The site in question on MacB, a bacterial macrolide export protein, poses a mixed chemical problem. Leucine, isoleucine and aromatic side chains lie among arginines and exposed backbone groups, so a binder has to cover a greasy surface without stranding the polar atoms around it. The binder here is a helical miniprotein of 88 residues.

The target sequence is: MSLIRLEGIEKVYEMGAEQVRALDGVDLVIERGEYLAIMGPSGSGKSTLMNLLGCLDTPSAGTYLLNGTAVEKLDDEELAAIRNREIGFVFQTFNLLARTDAAQNVELPLIYAGVARRQRRELALRALDRVGLSDRVSHLPNELSGGQRQRVAIARALVNNPSILLADEPTGNLDSATSAEIMALFDDLHRAGNTVILVTHEPDIAAHASRRISLRDGKIVSDEREPAGA

The starting binder is: MTVEEYLRTLSQEEFADVLGELLFELDDLEDEMRNRRLRRMVRKVIDRIVRILFIGGIPQEILLEAHAQAKETIGYVKAQRADNGEDF

Structure prediction before any mutation:
């Protein structure tokens, strides 16, 4: 059974008298446990596709089934709930709350999910330990390196046991040595059974994924798979 | 400059930082209290802030209302704590 099914997905933006068709008929099926990279040049639609997959926006046309739920039919509160339950986000710019410490940032999805306070702290600390930050739990984001901030963001993404880890240019603000460390962490998470979707323009980052799709002009133009059980 | 005037200068991201701080202050207060009515009052504000942080794109007037409600609730609850620790 597929985890993600997109059929005829379109996204159109109205720009005065002009329309911009950012996605122009996307069909895509993603299974549980896949490691997928989404690539394409600026203007290809890859950021638009990422926003739709992440339930940050809704399609203009077509259908999107996520874990059996028809996302295109959800209202704002239902969409926020499915984002919280199903999707762990990792952003290039980390997107951490600047005035809250690492553990508190990791707890935020659990507060939304209604998890009890004692359990929230325990789960957050375990998530931080999984990313190698058990000694940084009380640090504010400005007390952490870029790599450490990204590890906090990854812990936050994992803490609610999402169906999908969705990473938007996750190493774009990092030097090459730190990028390698972060990608090794994503590799380990996939090996542990997580579904990982990377959005990147960097071939070296995309090479970590066992499936790579390329977008151009709002359409998928290639979909390449590694034979080893992806 | 008034608090409201200051808050109106904030970007969406900066406002989220402010609300996140208030969220965790409210969370701490909820944990301290035993009074069911006060706990429900605080919990409603926590739930509102968390929804704002997850939905995104919230009109500035709604952000200002949420901030004002959080500050008023914190102030009220702290006054209850000071007046009677056992009824808190």
């Amino acid at each position: 059974m597929s985890l993600i099914r997109l059929e005829g997905i379109e996204k159109v933006y109205e720009m005065g008298a002009e329309q911009v068709r950012a996605l122009d008929g996307v069909d895509l099926v993603i299974e549980r446990g896949e490691y997928l990279a989404i690539m394409g040049p600026s203007g290809s639609g890859k950021s638009t596709l990422m926003n739709l997959l992440g339930c940050l926006d809704t399609p203009s046309a077509g259908t999107y089934l996520l874990n059996g739920t028809a996302v295109e039919k959800l209202d704002d509160e239902e969409l926020a709930a499915i984002r919280n339950r199903e999707i762990g986000f990792v952003f290039q710019t980390f997107n951490l709350l600047a005035r809250t410490d690492a553990a508190q940032n990791v707890e935020l999805p659990l507060i939304y999910a209604g998890v009890a306070r004692r359990q929230r702290r325990e789960l957050a600390l375990r998530a931080l330990d999984r990313v190698g930050l058990s000694d940084r739990v009380s640090h504010l984001p400005n007390e952490l390196s870029g790599g450490q901030r990204q590890r906090v963001a990854i812990a936050r993404a994992l803490v609610n046991n999402p169906s999908i880890l969705l990473a938007d240019e996750p190493t774009g603000n990092l030097d090459s040595a730190t990028s390698a460390e972060i990608m090794a962490l994503f590799d380990d998470l996939h090996r542990a059974g997580n579904t990982v979707i990377l959005v990147t323009h960097e071939p070296d980052i995309a090479a970590h994924a066992s499936r790579r799709i390329s977008l151009r002009d709002g359409k998928i133009v290639s979909d390449e798979r590694e034979p080893a059980g992806a | 400059m008034t608090v409201e005037e200051y808050l109106r200068t904030l970007s969406q991201e900066e406002f989220a930082d402010v609300l996140g701080e208030l969220l965790f202050e409210l969370d701490d207060l909820e944990d301290e209290m035993r009074n069911r009515r006060l706990r429900r009052m605080v919990r409603k504000v926590i739930d509102r802030i968390v929804r704002i942080l997850f939905i995104g794109g919230i009109p500035q007037e709604i952000l200002l209302e949420a901030h004002a409600q959080a500050k008023e609730t914190i102030g009220y609850v702290k006054a209850q704590r000071a007046d009677n620790g056992e009824d808190f």

All structures and binding outcomes described here are computed predictions, and none has been measured. In the starting model, binder helix 2 runs past target R99, I111 and R117, while helix 3 faces target R83, P109 and Y112. Each step edits the best design so far and is compared with it.

Step 1 changes I to M at position 46 and R to E at position 51, both in helix 3. The isoleucine grazes target I111, and the arginine forms a salt bridge with target E77. Predicted binding is stronger, and both edits are kept. The methionine remains peripheral, while the glutamate lies against target A80 and Y112 and hydrogen bonds to the tyrosine. Binder L23 and D47 also settle against target I111 and Y112, respectively. An acid may suit this arginine-rich surface, though the two edits cannot be separated.

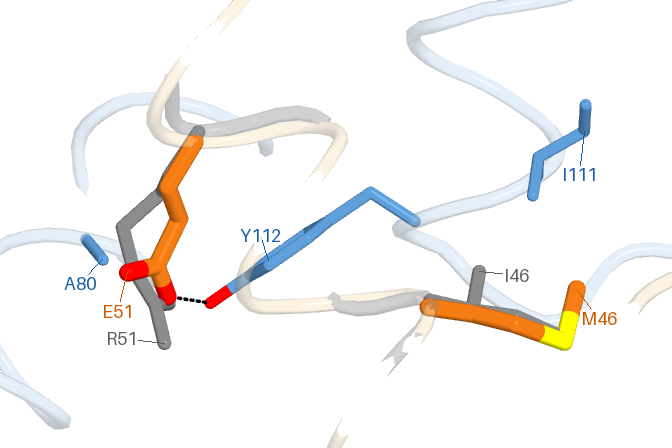
R to E at position 51 and I to M at position 46, with the old binder laid onto the new pose, old side chains in gray, new ones in orange, and target A80, I111 and Y112 in blue. These views use one predicted model apiece and draw its polar contacts as dashes; only those that persist from model to model count as bonds in the text.

Step 2 pairs E to Y at position 14, in helix 2, with D to T at position 47, in helix 3. The glutamate brushes target R99, and the aspartate rests on target Y112. The pair is a predicted loss and is dropped. Threonine still meets Y112, but the new tyrosine finds no lasting partner, and binder D17 loses its hydrogen bond to the target R99 backbone. Removing an acid near that arginine may contribute.

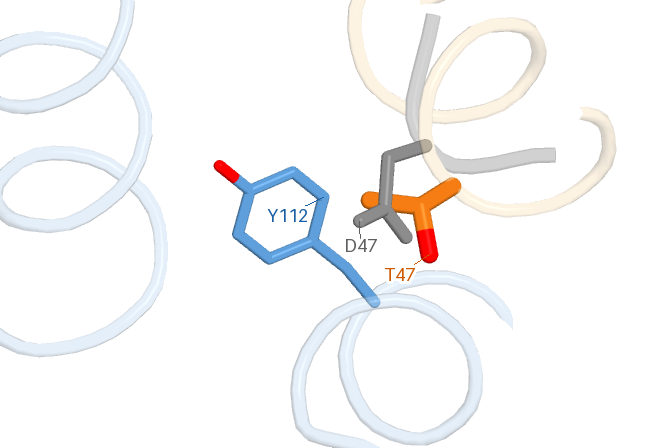
D to T at position 47, beside target Y112.

Step 3 makes D to W at position 31, in helix 2, and F to W at position 54, in helix 3. The aspartate pairs with target R117, and the phenylalanine lightly contacts target L56 and F91. This variant scores below the best design so far. Binder W31 leans on R117 without a salt bridge, and W54 reaches target F89, P109 and R156. The added packing may not repay the lost charge pair, or the indole at 54 may be too bulky.

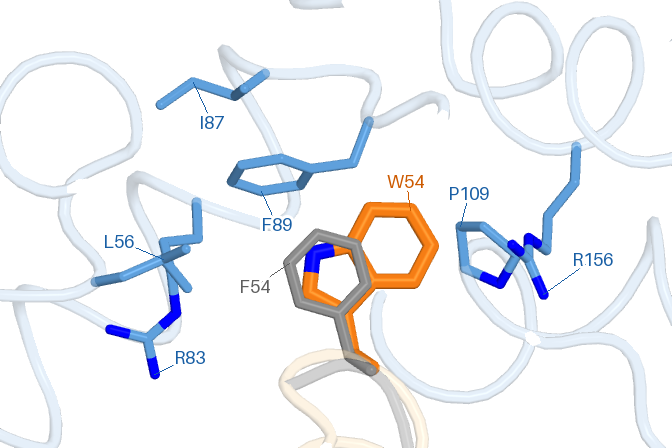
F to W at position 54, among target L56, R83, F89, P109 and R156.

Step 4 is L to I at position 53, a helix 3 residue lying against target L97. The edit is predicted to be neutral, and leucine stays. Isoleucine makes the same contact, which suggests that the placement of the branch matters little here.

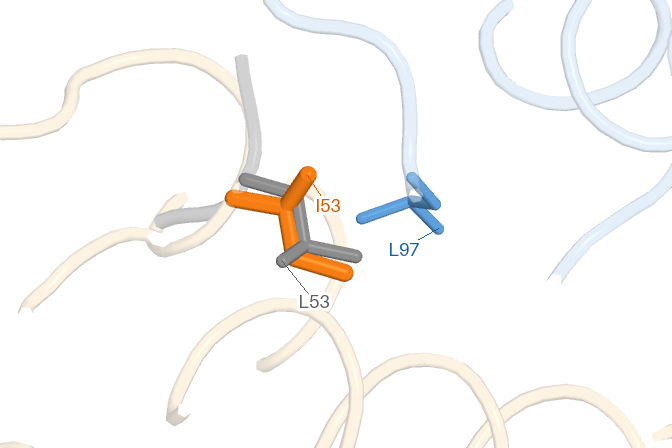
L to I at position 53, beside target L97.

Step 5 changes D to I at position 47, where the aspartate rests on target Y112. Predicted binding is about the same, so the edit is not kept. Isoleucine holds that contact and binder M46 closes on target I111, but the salt bridge from binder D31 and backbone-directed hydrogen bonds from binder D17 and R43 disappear. The gains and losses may simply cancel.

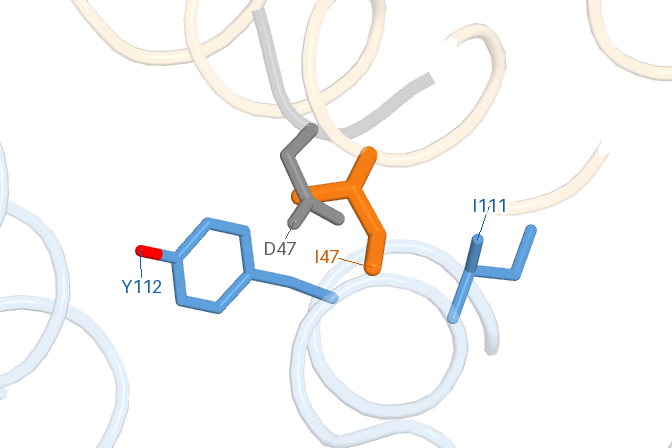
D to I at position 47, with target I111 and Y112.

Step 6 combines E to I at position 14 with D to E at position 47, replacing the residues that skim target R99 and lie on target Y112. Together they are expected to hurt, and both are discarded. Binder I14 has no stable contact, E47 stays on Y112, and binder E51 turns from Y112 to target R83. Binder D17 again loses its bond to the R99 backbone. The resemblance to step 2 hints that the acid at 14 is useful, although position 47 changes both times.

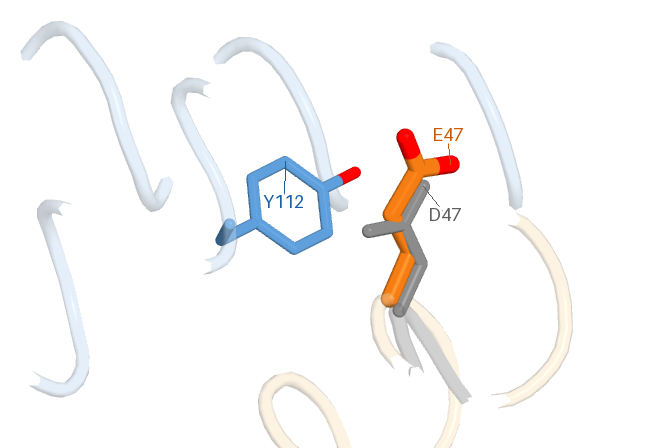
D to E at position 47, beside target Y112.

Step 7 makes D to R at position 47, again replacing the aspartate on target Y112. This is a predicted gain, and the arginine is carried forward. It lies against the same ring, while binder E51 leaves Y112 for a salt bridge with target R83 and binder R43 loses a hydrogen bond to the target I111 backbone. A long cationic side chain plausibly suits the aromatic surface. The E51 shift also appears in step 6, so it does not guarantee a gain.

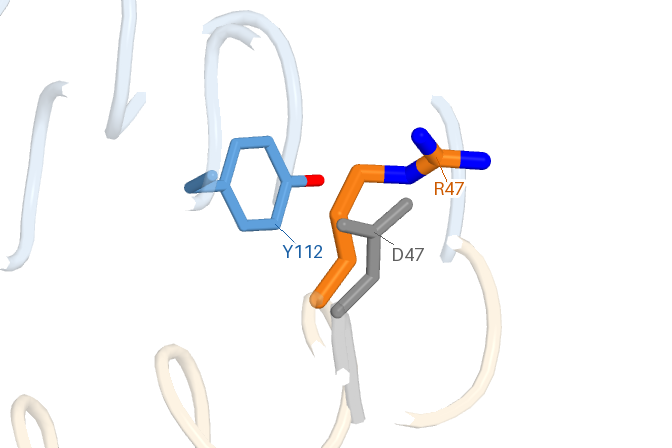
D to R at position 47, beside target Y112.

Step 8 brings E to D at position 51 and F to I at position 54. The glutamate touches target A80 and pairs with R83, and the phenylalanine now sits against target L108, P109 and R156. The variant scores above the best design so far and takes its place. Aspartate keeps the salt bridge, while isoleucine fits against target F89, P109 and R156. The backbones of binder I54 and I55 hydrogen bond to target N95, with I55 also reaching target L56 and binder F24 reaching target L97. Smaller side chains may let the end of helix 3 seat more closely, but the credit belongs to the pair.

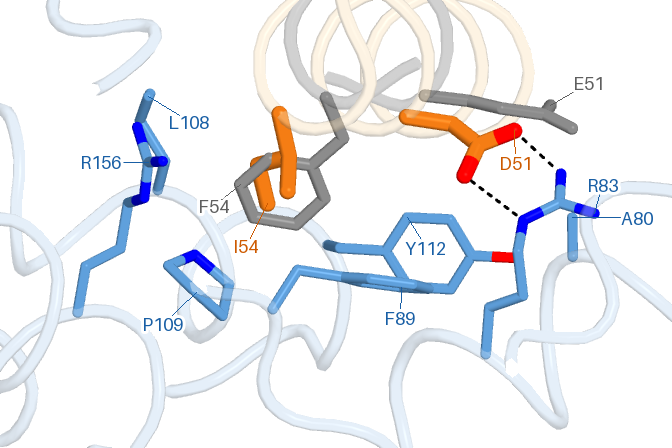
F to I at position 54 and E to D at position 51, with target R83, F89, P109, Y112 and R156.

Step 9 tries L to I at position 53 in this new background, where leucine still contacts target L97. Predicted binding is essentially unchanged, and leucine is retained. Isoleucine again appears to cover L97 equally well.

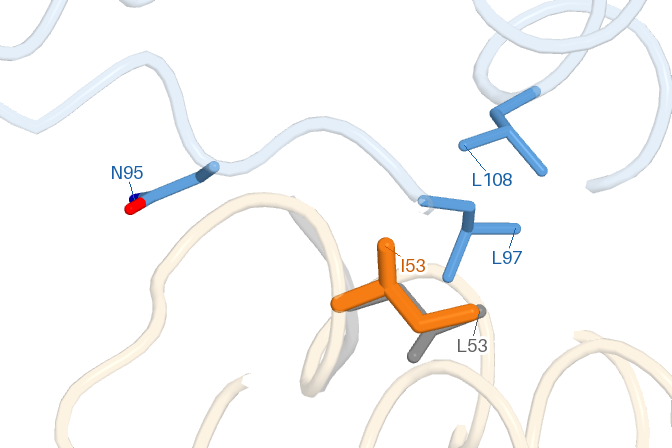
L to I at position 53, with target N95, L97 and L108.

Step 10 is R to V at position 43, in helix 3, where the arginine hydrogen bonds to the backbone of target I111 and Y112. The variant scores level with the best design so far and is set aside. Valine makes no persistent contact, but binder R47 picks up a bond to the Y112 backbone, which may compensate.

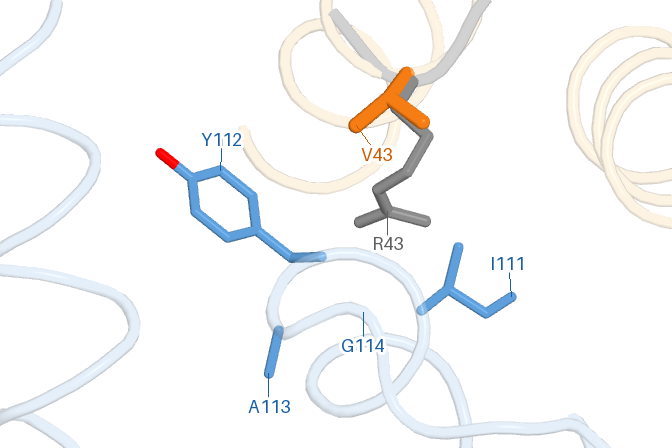
R to V at position 43, near target I111, Y112, A113 and G114.

Step 11 joins R to W at position 47 with G to S at position 56, in the loop after helix 3. The arginine lies on target Y112, and the glycine just reaches target N95. Predicted binding is weaker, and neither edit is kept. Tryptophan contacts Y112 and bonds to its backbone, while serine meets target F91 and bonds to target T93 and N95. Binder I55, however, loses its backbone bond to N95. The new contacts alone do not explain the result; losing the positive charge or glycine's backbone freedom could.

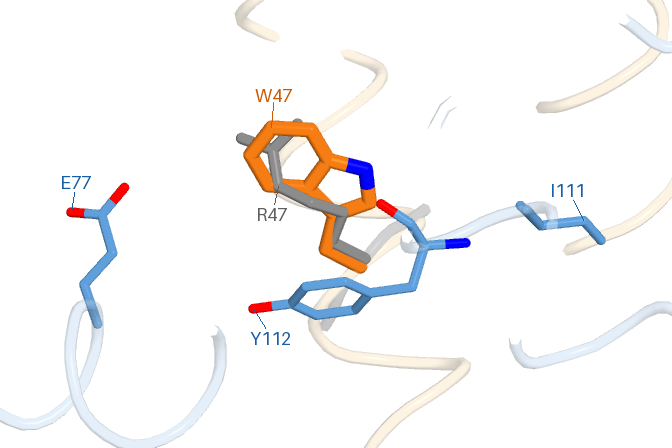
R to W at position 47, with target E77, I111 and Y112.

Step 12 changes D to E at position 51 and L to V at position 53, whose partners are target R83 and L97, respectively. The combination is predicted to be neutral and is not adopted. Both partners are retained, and the glutamate adds contact with target A80 and Y112, while binder I54 slips off target F89. Preserving an acid and an aliphatic side chain seems to matter more than their lengths.

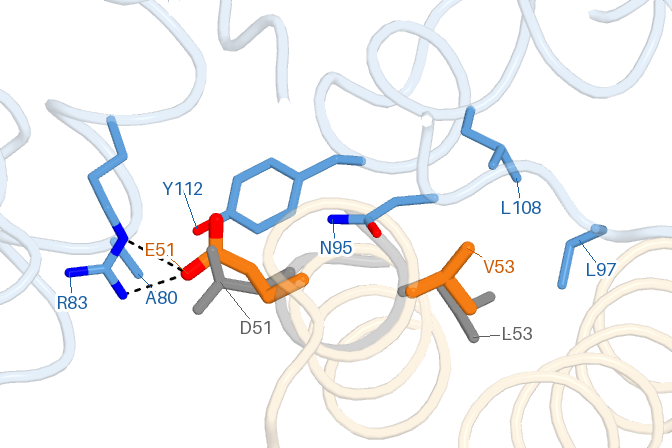
D to E at position 51 and L to V at position 53, with target A80, R83, L97 and Y112.

Step 13 makes I to L at position 54. The isoleucine touches target F89, P109 and R156, and its backbone bonds to target N95. There is no clear predicted gain or loss, so isoleucine stays. Leucine keeps P109 and R156 and trades the other contacts for target L108, apparently an equivalent way of filling the space.

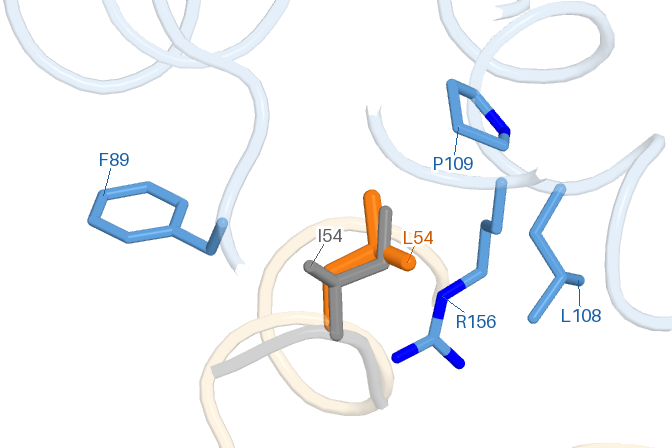
I to L at position 54, among target F89, L108, P109 and R156.

Step 14 edits helix 2 with A to F at position 16 and D to H at position 27. The alanine grazes target L97, and the aspartate forms salt bridges with target R117 and R120. The pair is predicted to be deleterious and is dropped. Phenylalanine gains no further contact, and histidine lies against R120 with a hydrogen bond in place of the salt bridges. Binder D31 pairs with R117, but binder L23 and F24 lose contact with target I111 and L97, respectively. The missing charge is a likely cause, though the added bulk at 16 may share the blame.

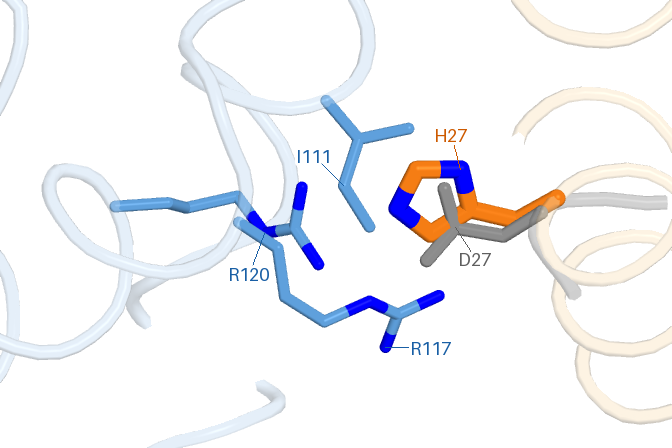
D to H at position 27, with target I111, R117 and R120.

Step 15 is A to E at position 79, a helix 4 residue with no regular target contact. It is expected neither to help nor to hurt, and alanine remains. The glutamate also finds no partner, presumably because it sits too far from the interface.

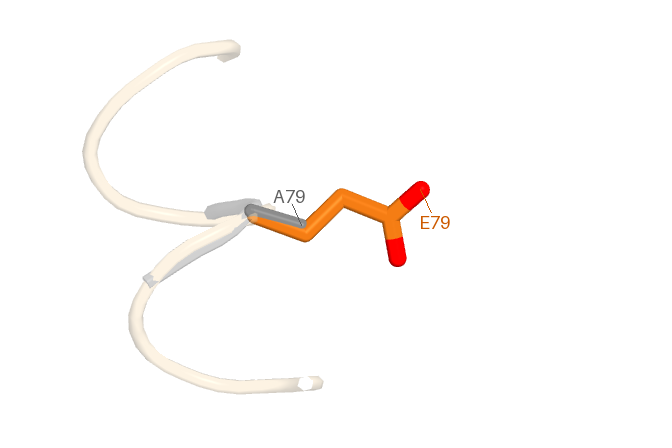
A to E at position 79, with no target residue close enough to draw.

Step 16 combines R to Y at position 43 with L to P at position 53. The arginine bonds to the backbone of target I111 and Y112, and the leucine covers target L97. The result is a predicted loss, and both edits are discarded. Tyrosine bonds to the backbone of target Y112 and G114, and proline touches target L97 and L108, while binder F24 comes off L97. Proline lacks the amide hydrogen that a helix uses, making it the likelier culprit, though it is not tested alone.

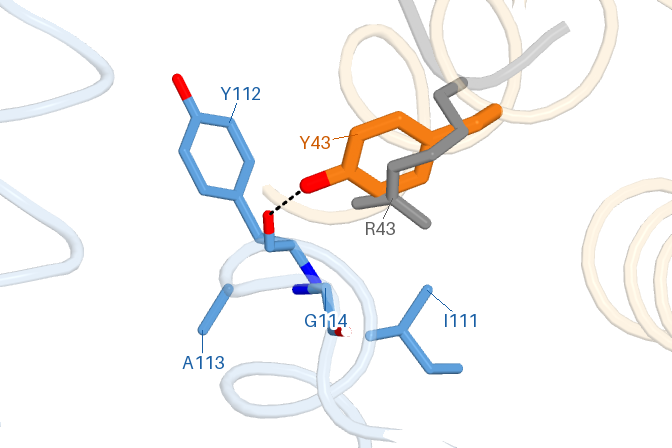
R to Y at position 43, near target I111, Y112, A113 and G114.

Step 17 makes D to E at position 31 and R to I at position 43. The aspartate rests against target R117, and the arginine holds the backbone of target I111 and Y112. Predicted binding hardly moves, and the edits are not kept. Glutamate only skims R117, and isoleucine has no lasting contact. As in step 10, binder R47 bonds to the Y112 backbone, perhaps covering the loss.

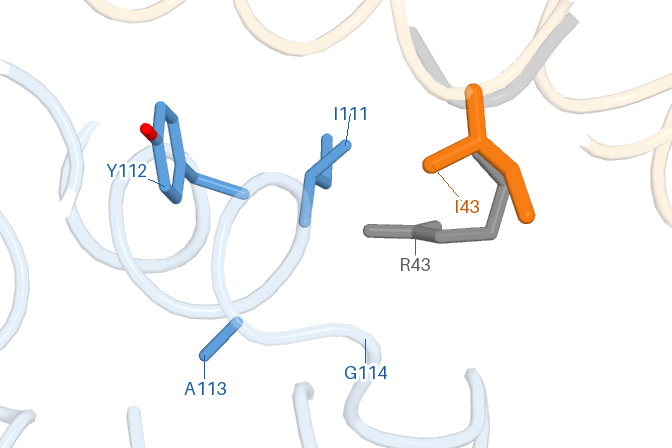
R to I at position 43, near target I111, Y112, A113 and G114.

Step 18 pairs D to S at position 17, in helix 2, with R to M at position 43. The aspartate lies against target A98 and R99 and bonds to their backbone, as the arginine bonds to that of target I111 and Y112. The variant scores about the same as the best design so far, which stands. Both new side chains make only glancing contacts, binder I54 leaves target F89, and binder R47 again bonds to the Y112 backbone. The lost hydrogen bonds may be worth little because water can replace them.

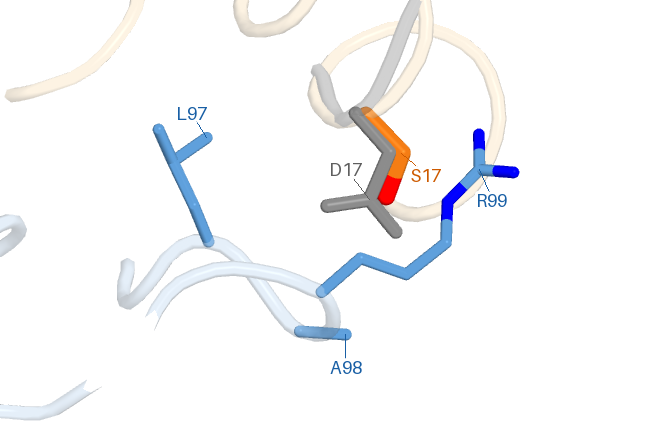
D to S at position 17, with target L97, A98 and R99.

The best design overall is the one from step 8, carrying M46, R47, D51 and I54. Its predicted binding is far stronger than that of the start, and its interface is modelled with confidence.

Its sequence is: MTVEEYLRTLSQEEFADVLGELLFELDDLEDEMRNRRLRRMVRKVMRRIVDILIIGGIPQEILLEAHAQAKETIGYVKAQRADNGEDF

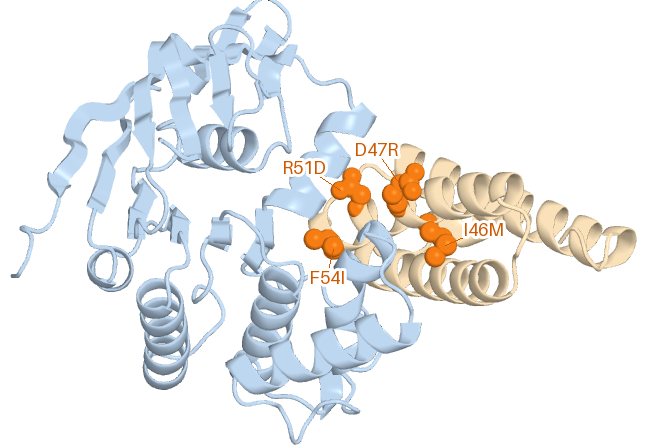
The whole final complex, with the target in pale blue, the binder in pale orange and the side chains that differ from the start as orange spheres.

The predictions favor a hydrophobic center bordered by acids that meet the target's arginines. Binder L23, F24, V50 and L53 cover target L97, L108, I111 and Y112, although among these only position 53 is varied, and it accepts other branched aliphatic residues. At binder position 54, isoleucine or leucine suits the surface around target P109 and R156. Arginine is the preferred residue of those tried at position 47, against target Y112. Either acid serves at position 51 opposite target R83, and binder D27 and D28 supply negative charge to the patch formed by target R117 and R120.

Binder positions 43 and 79 look permissive, and position 17 may be too. The things to avoid are inferred from paired edits and so are less certain: removing the acids at 14, 27 or 31, placing tryptophan at 47 or 54, replacing the loop glycine at 56, and putting proline into helix 3. Several such variants add contacts and still weaken predicted binding, so matching charge and shape appears to count for more here than touching more of the target.